# Shaping a minibinder against SecB

The target was the protein-export chaperone SecB from Bacillaceae, possibly a single domain of it.

Target sequence: MAGLIFEDYIVKELFFKKNIDFNQTDSVNLSTNFQCRISIQEVYATVELTCTLGELEDKASPFAIKVVLEGKFEFNDRESEDVSFESYLLNNAIAILFPYLRMLISDLLSRSNEFPTLNLPVINVAKMLQENNSIKISYD

Starting minibinder: MRREALRRAAERLLEEVQEFFAEYEDEDEYLLFVEGYAQAGLNILRLLLDQPEIPYMSDEELDAVYRLAEAFERLREEVRRRLQ

A model of the two together, with the target as the first chain:
Amino acid sequence: MAGLIFEDYIVKELFFKKNIDFNQTDSVNLSTNFQCRISIQEVYATVELTCTLGELEDKASPFAIKVVLEGKFEFNDRESEDVSFESYLLNNAIAILFPYLRMLISDLLSRSNEFPTLNLPVINVAKMLQENNSIKISYD
Amino acid sequence: MRREALRRAAERLLEEVQEFFAEYEDEDEYLLFVEGYAQAGLNILRLLLDQPEIPYMSDEELDAVYRLAEAFERLREEVRRRLQ
Repeated sequence: MAGLIFEDYIVKELFFKKNIDFNQTDSVNLSTNFQCRISIQEVYATVELTCTLGELEDKASPFAIKVVLEGKFEFNDRESEDVSFESYLLNNAIAILFPYLRMLISDLLSRSNEFPTLNLPVINVAKMLQENNSIKISYD
Repeated sequence: MRREALRRAAERLLEEVQEFFAEYEDEDEYLLFVEGYAQAGLNILRLLLDQPEIPYMSDEELDAVYRLAEAFERLREEVRRRLQ
């Protein structure tokens, strides 16, 4: 029924560090960056989604977080309805992985027992990936 | 508990996806995002059902999970209808 089959994901990196140099004044700055690397081999692909939040070098940043996920996908050409494998990977696969990514970020913040839960909105991710040209595709 | 965290994540995702779909209908790239987010919701609910937590789910709790799953499936069906 689906042109893209999701197998499973692994977590490649979970990083949280409190910024002890954080200067709690009138403003907080949490830079947010996403990167996506897609590796295609025939009808199989891996999609690696990376999110970084904050910078320890920025005194307006209360912490730094990095999460790296890698999902495994298979193309079902019979069910693709003229949508290419690349289109599924660029749009559908990233959407499949993003809720796992933000649950992990929320869990890291919750375990800090200091910072409130952060909920990354779904539309913000789509805009960030498009605006920053942060998707790299390779073929094996 | 992990089961409760997964349920809240699915509930939030459903609300967000419904709002996203309402804003961006008819653009193919956003329709694929809606389908992917709906599939992620179904995947989260499957993980929830697999949690080996005590106490086990009541019938009422299980019904609520299946209603969430049905809502995600309806989103997927609507997206696929529009892509064809």

All structures and binding changes described here were predicted by computer, not measured in the lab.

## Helices 1 and 2 around the target's Pro99

Step 1 paired Tyr30Gln with Tyr37Trp in the binder's helix 2, and the predicted binding verdict was strongly unfavorable. Tyr37 had rested against the target's Ala95, Phe98, Pro99 and Val122, while Tyr30 only grazed the target. The variant could not be placed reliably. Tryptophan may have been too bulky for that patch, though neither swap was tested alone. The starting design remained the baseline.

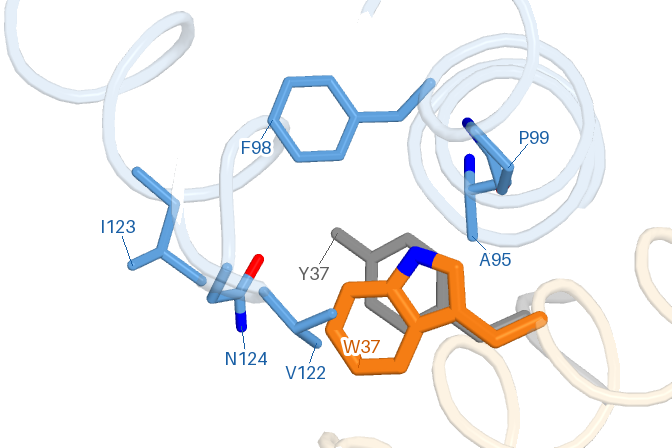
Tyr37Trp, with the old side chain in gray, the new one in orange, and target residues including Ala95, Phe98, Pro99 and Val122 in blue. These views use one predicted model apiece and draw its polar contacts as dashes; the discussion ignores those that don't recur across predictions.

Introduced into the baseline in step 2, Ala5Leu, Arg12Gln and Ala40Gly produced a large gain in predicted binding. In helix 1, Leu5 reached the target's Met103 and Asp107, where alanine had made no steady contact, while Gln12 stayed as peripheral as arginine had been. In helix 2, Ala40 had pressed on the target's Ile96 and Pro99, which Gly40 only brushed.

Hydrogen bonds also appeared from the binder's Arg2, Glu16 and Glu35 to the target's Tyr100, Val122 backbone and Asn92, respectively. Leucine's reach may have helped, and losing a methyl at position 40 may have let the helices settle. All three swaps were carried forward.

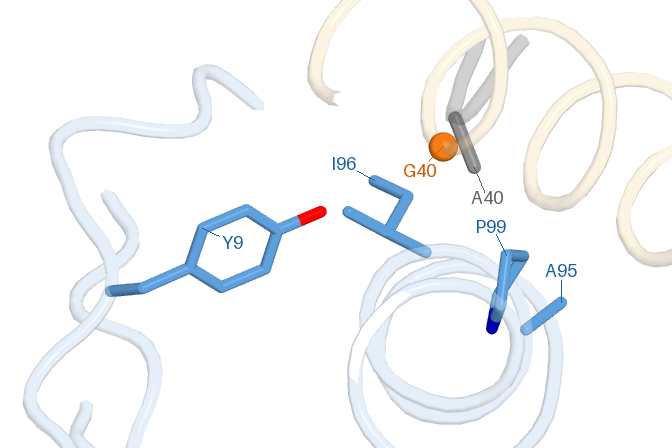
Ala40Gly beside the target's Tyr9, Ala95, Ile96 and Pro99.

## Along the face of helix 2

The bottom line on step 3, Tyr30Phe with Leu32Lys, was much poorer predicted binding. The binder's Leu32 had lain against the target's Tyr88 and Asn91, with a backbone hydrogen bond to Asn92, whereas Tyr30 only skimmed the target's Asn124. No trustworthy complex emerged. Putting a charge in leucine's packed position seems the likelier cause.

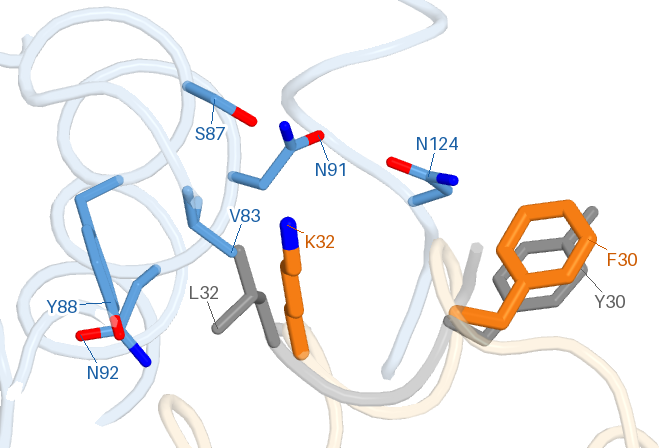
Leu32Lys and Tyr30Phe overlaid on the baseline pose, with the target's Tyr88, Asn91, Asn92 and Asn124.

In step 4, the Gly40Pro and Arg80Lys variant's predicted affinity fell sharply, and its position on SecB became uncertain. Both original residues had touched the target only lightly. Lysine was a conservative replacement in helix 3, but proline lacks the backbone NH that a helix relies on and may have distorted helix 2.

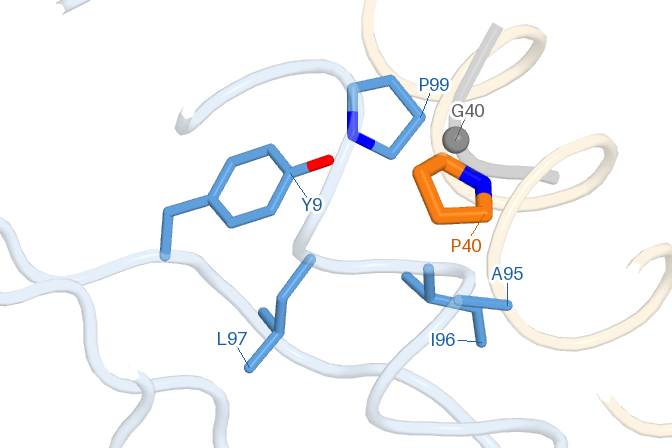
Gly40Pro overlaid on the baseline pose, near the target's Tyr9, Ile96 and Pro99.

For Gly36Ala and Asn43Gln in step 5, the computed verdict was strongly unfavorable, with no dependable bound arrangement. The binder's Gly36 had just skirted the target's Asn92, Ala95 and Ile96, perhaps with no room for a methyl. Asn43 had nestled against the target's Phe6 and Tyr9 and hydrogen-bonded to the latter, a geometry that the longer glutamine might have missed.

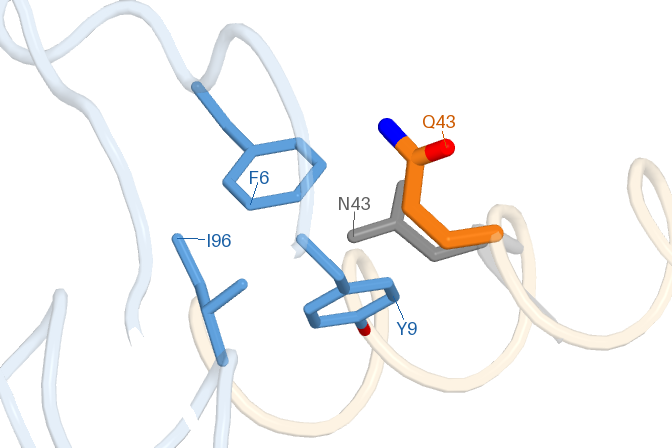
Asn43Gln overlaid on the baseline pose, with the target's Phe6, Tyr9 and Ile96.

Step 6 introduced Leu32Arg, Asn43Asp and Leu83Ala, producing a large loss in predicted binding. Arg32 touched the target's Val83, Asn91 and Asn92 but lacked leucine's Tyr88 contact and backbone hydrogen bond. Asp43 lay against the target's Phe6 and Tyr100, without the bond to Tyr9. In helix 3, Ala83 gave up only a faint contact. The binder's Arg2 and Glu35 also lost their hydrogen bonds, suggesting that the new charges unsettled the wider interface.

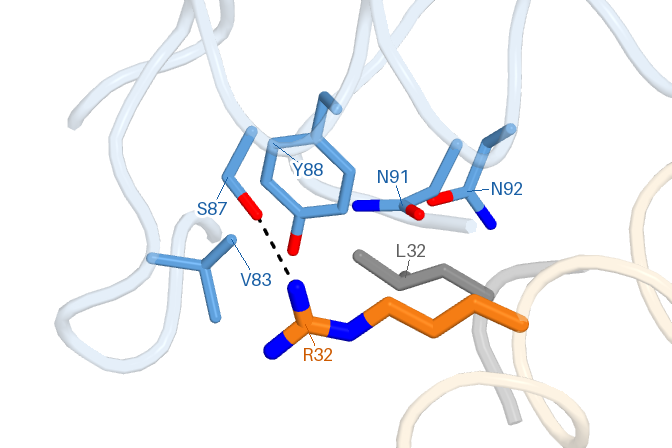
Leu32Arg among the target's Val83, Tyr88, Asn91 and Asn92.

The bottom line on Glu35Ser and Gln84Lys, in step 7, was essentially unaffected predicted binding. The shorter Ser35 lost glutamate's hydrogen bond to the target's Asn92, so that bond appeared dispensable. At the binder's tail, Lys84 grazed the target's Glu81 just as glutamine had. Neither swap was kept.

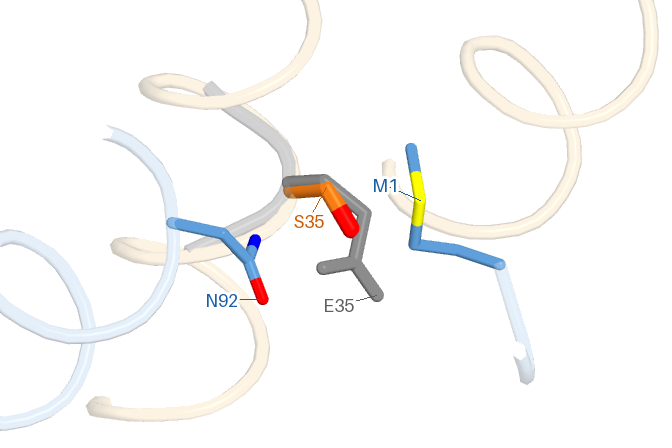
Glu35Ser near the target's Met1 and Asn92.

## Helix 1 and the middle of helix 2

Step 8's variant carried Leu13Trp, Gly36Tyr and Asn43Trp, and its modelled affinity dropped steeply. Large aromatics replaced a leucine resting on the target's Pro99, a glycine beside its Ala95, and an asparagine bonded to its Tyr9. No convincing complex was found, plausibly because the rings crowded the surfaces apart.

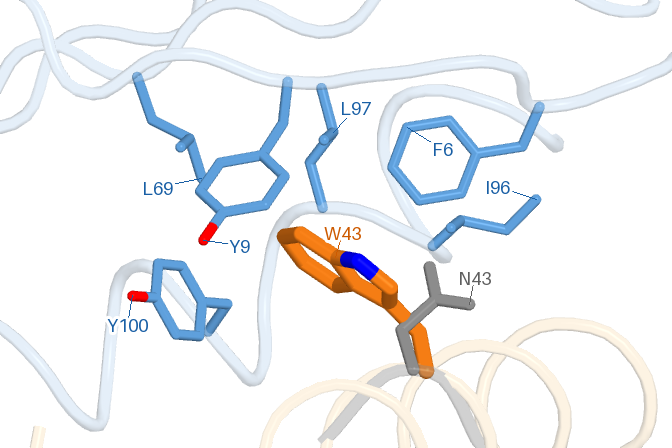
Asn43Trp with the target's Phe6, Tyr9, Ile96 and Tyr100.

For step 9's Leu13Val and Phe33Tyr, the predicted verdict was favorable. Val13 retained the contact with the target's Pro99. Tyr33 kept phenylalanine's contacts with the target's Ala95 and Asn124, added Ala126, and hydrogen-bonded to the backbone of Ile123 and Val125. A hydroxyl suits exposed backbone, making this an appealing explanation, though valine may have contributed. The binder's Tyr37 also gained a hydrogen bond to the target's Arg102 while losing its packing against Val122. Both swaps joined the baseline.

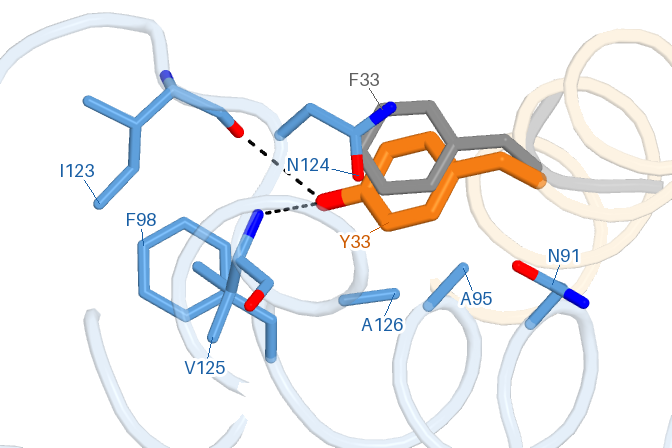
Phe33Tyr beside the target's Ala95, Ile123, Asn124, Val125 and Ala126.

Added in step 10, Gln39Glu, Ile44Val and Glu53Phe produced a large loss in computed binding. Glu39 still met the target's Ile96, and loop position 53 still had no steady partner. Val44 kept isoleucine's contacts with the target's Pro99 and Tyr100 and added Met103. However, the binder's Arg2, Leu5 and Ala9 lost their respective interactions with the target's Tyr100, Asp107 and Met103, as though a shift in helix 2 had loosened helix 1.

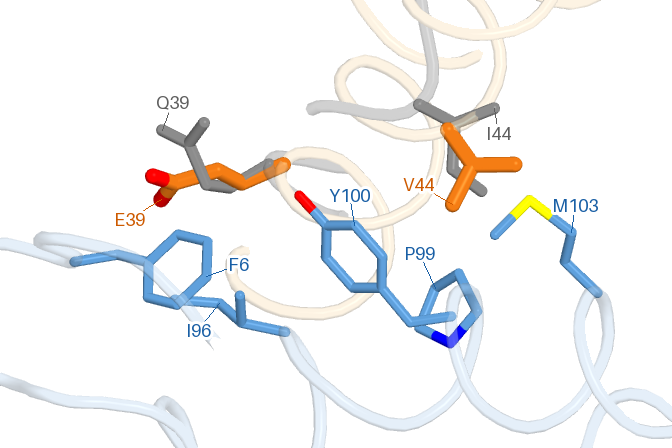
Ile44Val and Gln39Glu with the target's Ile96, Pro99, Tyr100 and Met103.

Step 11 combined Tyr33Glu, Gly36Asp and Gln39Trp, and the bottom line was far poorer predicted binding, without a reliable placement. The swaps removed the ring lying on the target's Ala95, set two carboxylates near a largely nonpolar patch, and added bulk beside the target's Ile96. Any of these could have been responsible.

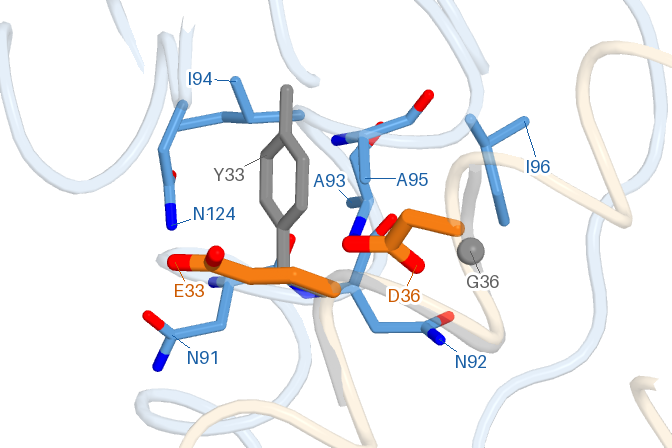
Tyr33Glu and Gly36Asp overlaid on the baseline pose, near the target's Asn92, Ala95, Ile96 and Asn124.

In step 12, the Leu32Asn and Gln84Thr variant's expected affinity decreased greatly, and no clear binding position remained. The binder's Leu32 had covered the target's Tyr88, Asn91 and Asn92, while Gln84 had leaned on its Glu81. Following lysine and arginine, another polar replacement suggested that position 32 needs a hydrophobic side chain, though the tail swap could also have mattered.

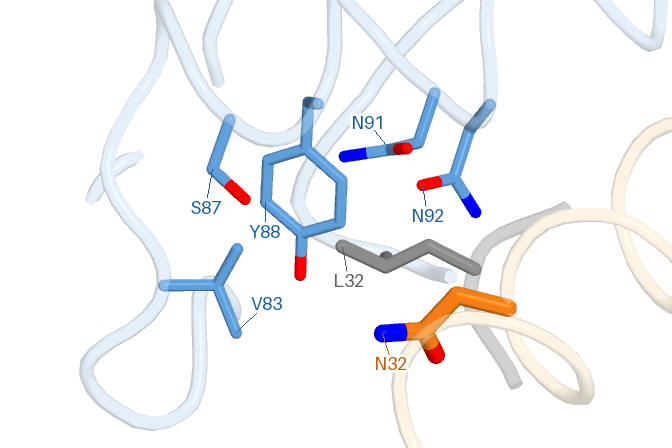
Leu32Asn among the target's Ser87, Tyr88, Asn91 and Asn92.

## The two ends of helix 1

The modelled verdict on step 13, Phe20Ala with Gly36Ala, was strongly unfavorable. The binder lost a ring that had rested on the target's Val122, gained a methyl facing the target's Asn92, Ala95 and Ile96, and could no longer be positioned with confidence. Lost packing and crowding were both plausible causes.

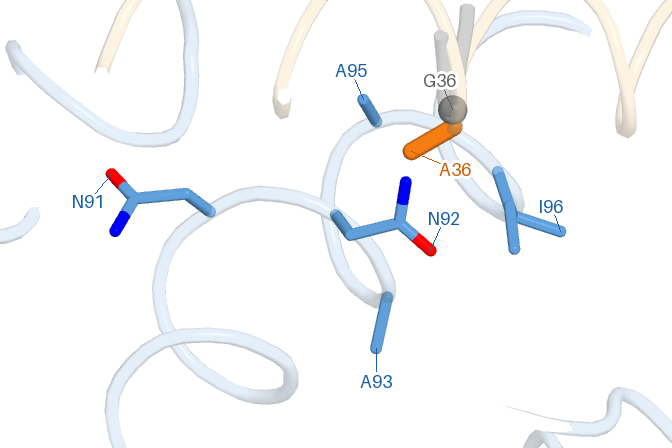
Gly36Ala overlaid on the baseline pose, facing the target's Asn92, Ala95 and Ile96.

Introduced in step 14, Arg2Gln, Leu6Tyr and Phe20Tyr produced a gain in predicted binding. Tyr6 settled onto the target's Met103, which leucine had only brushed. Tyr20 exchanged phenylalanine's contact with the target's Val122 for packing and a hydrogen bond with Asn124. Gln2 gave up arginine's bond to the target's Tyr100. Aromatic rings pair well with methionine, and hydroxyls with amides, so the tyrosines may have outweighed that loss. All three swaps entered the baseline.

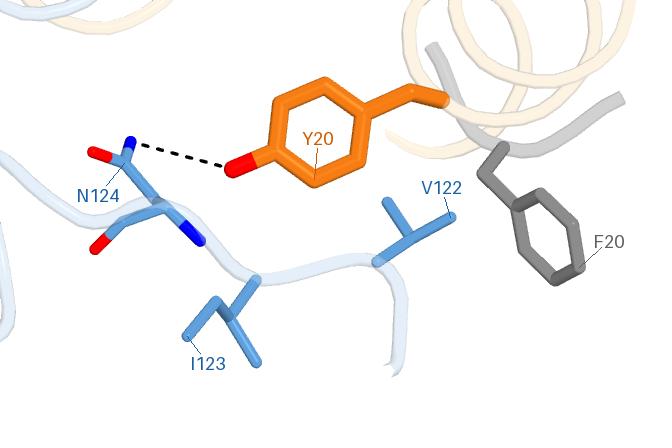
Phe20Tyr beside the target's Val122, Ile123 and Asn124.

## The far end of helix 2

The bottom line on Gly41Ala, Ile44Val and Leu62Ile in step 15 was much poorer computed binding. Ala41 gained a faint touch on the target's Pro99, and position 62 in helix 3 stayed out of contact. The binder's Val44 and Leu47 picked up the target's Met103, and Asn43 bonded to its Tyr100. Meanwhile, the binder's Leu5 and Ala9 both let go of Met103, so helix 2 seemed to gain at helix 1's expense.

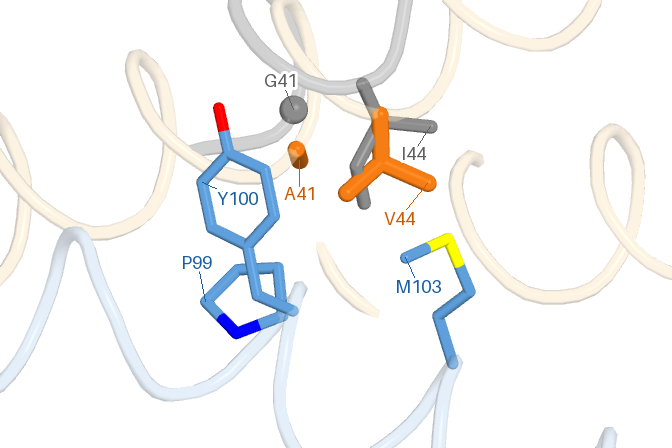
Ile44Val and Gly41Ala with the target's Pro99, Tyr100 and Met103.

With Tyr6Gln and Leu47Ala in step 16, predicted affinity decreased. Gln6 hardly reached the target's Met103, where tyrosine had packed, and Ala47 lost leucine's hold on the target's Tyr9 and Tyr100. The binder's Asn43 also lost its hydrogen bond to that Tyr9. Both swaps removed nonpolar surface, so either could explain the decline.

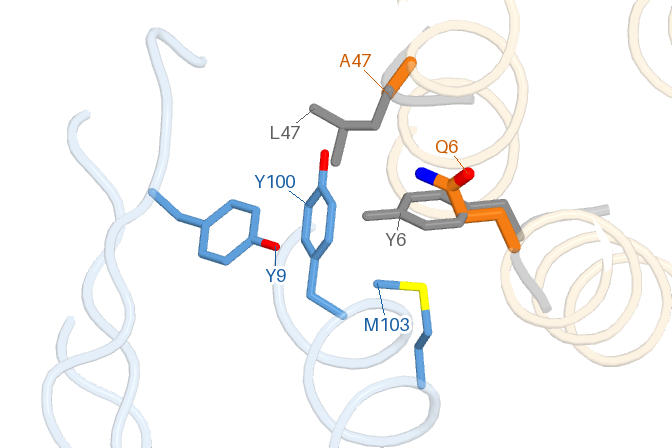
Tyr6Gln and Leu47Ala near the target's Tyr9, Tyr100 and Met103.

For Ala10Val, Gln39Glu and Ile44Val in step 17, the predicted verdict was strongly unfavorable. Position 10 had no steady contact before or after, and Glu39 stayed on the target's Ile96. Once again, Val44 reached the target's Met103 while the binder's Leu5 and Ala9 withdrew from it. Ile44Val was common to steps 10, 15 and 17, making it the leading suspect, although it was never tried alone.

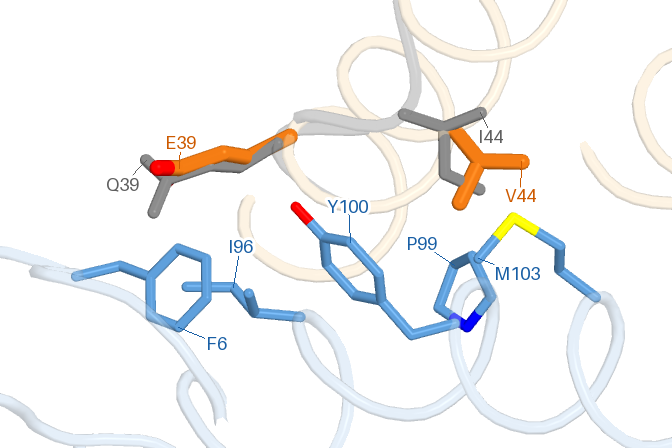
Ile44Val and Gln39Glu beside the target's Phe6, Ile96, Pro99, Tyr100 and Met103.

## What SecB wants across the interface

The best design came from step 14 and carried Arg2Gln, Ala5Leu, Leu6Tyr, Arg12Gln, Leu13Val, Phe20Tyr, Phe33Tyr and Ala40Gly. Its interface was modelled confidently, and its predicted binding was far better than the starting design's.

Final sequence: MQRELYRRAAEQVLEEVQEYFAEYEDEDEYLLYVEGYAQGGLNILRLLLDQPEIPYMSDEELDAVYRLAEAFERLREEVRRRLQ

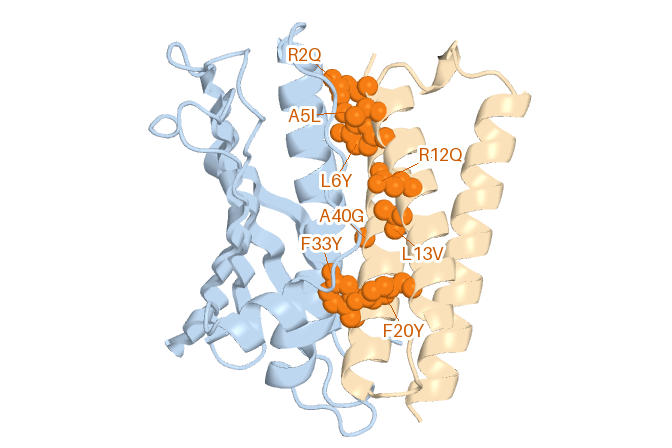
The whole final complex, with the target in pale blue, the binder in pale orange, and side chains that differ from the start as orange spheres.

Because swaps came in groups, preferences at single positions remain inferences. On binder helix 1, the predictions favored nonpolar cover for the target's Met103 from Leu5, Tyr6 and Ala9, and a modest aliphatic residue at 13 against its Pro99. The favored design also had Glu16 in a salt bridge with the target's Arg102, and Tyr20 bonded to its Asn124.

On binder helix 2, they favored hydrophobic Leu32 against the target's Tyr88, and tyrosines at 33 and 37 that both packed and hydrogen-bonded. Glycines at 36 and 40 probably allowed a close approach. Farther along, the neutral amide of Asn43 suited the target's Tyr9, while Ile44 and Leu47 supplied hydrophobic bulk around its Tyr100.

The predictions disfavored binders with polar or charged residues at 32, any of the side chains tried at 36, tryptophan at 37, proline at 40, replacements for Asn43, or shorter residues at 44 and 47. They also went against new helix 2 contacts that came at the cost of helix 1's hold on the target's Met103.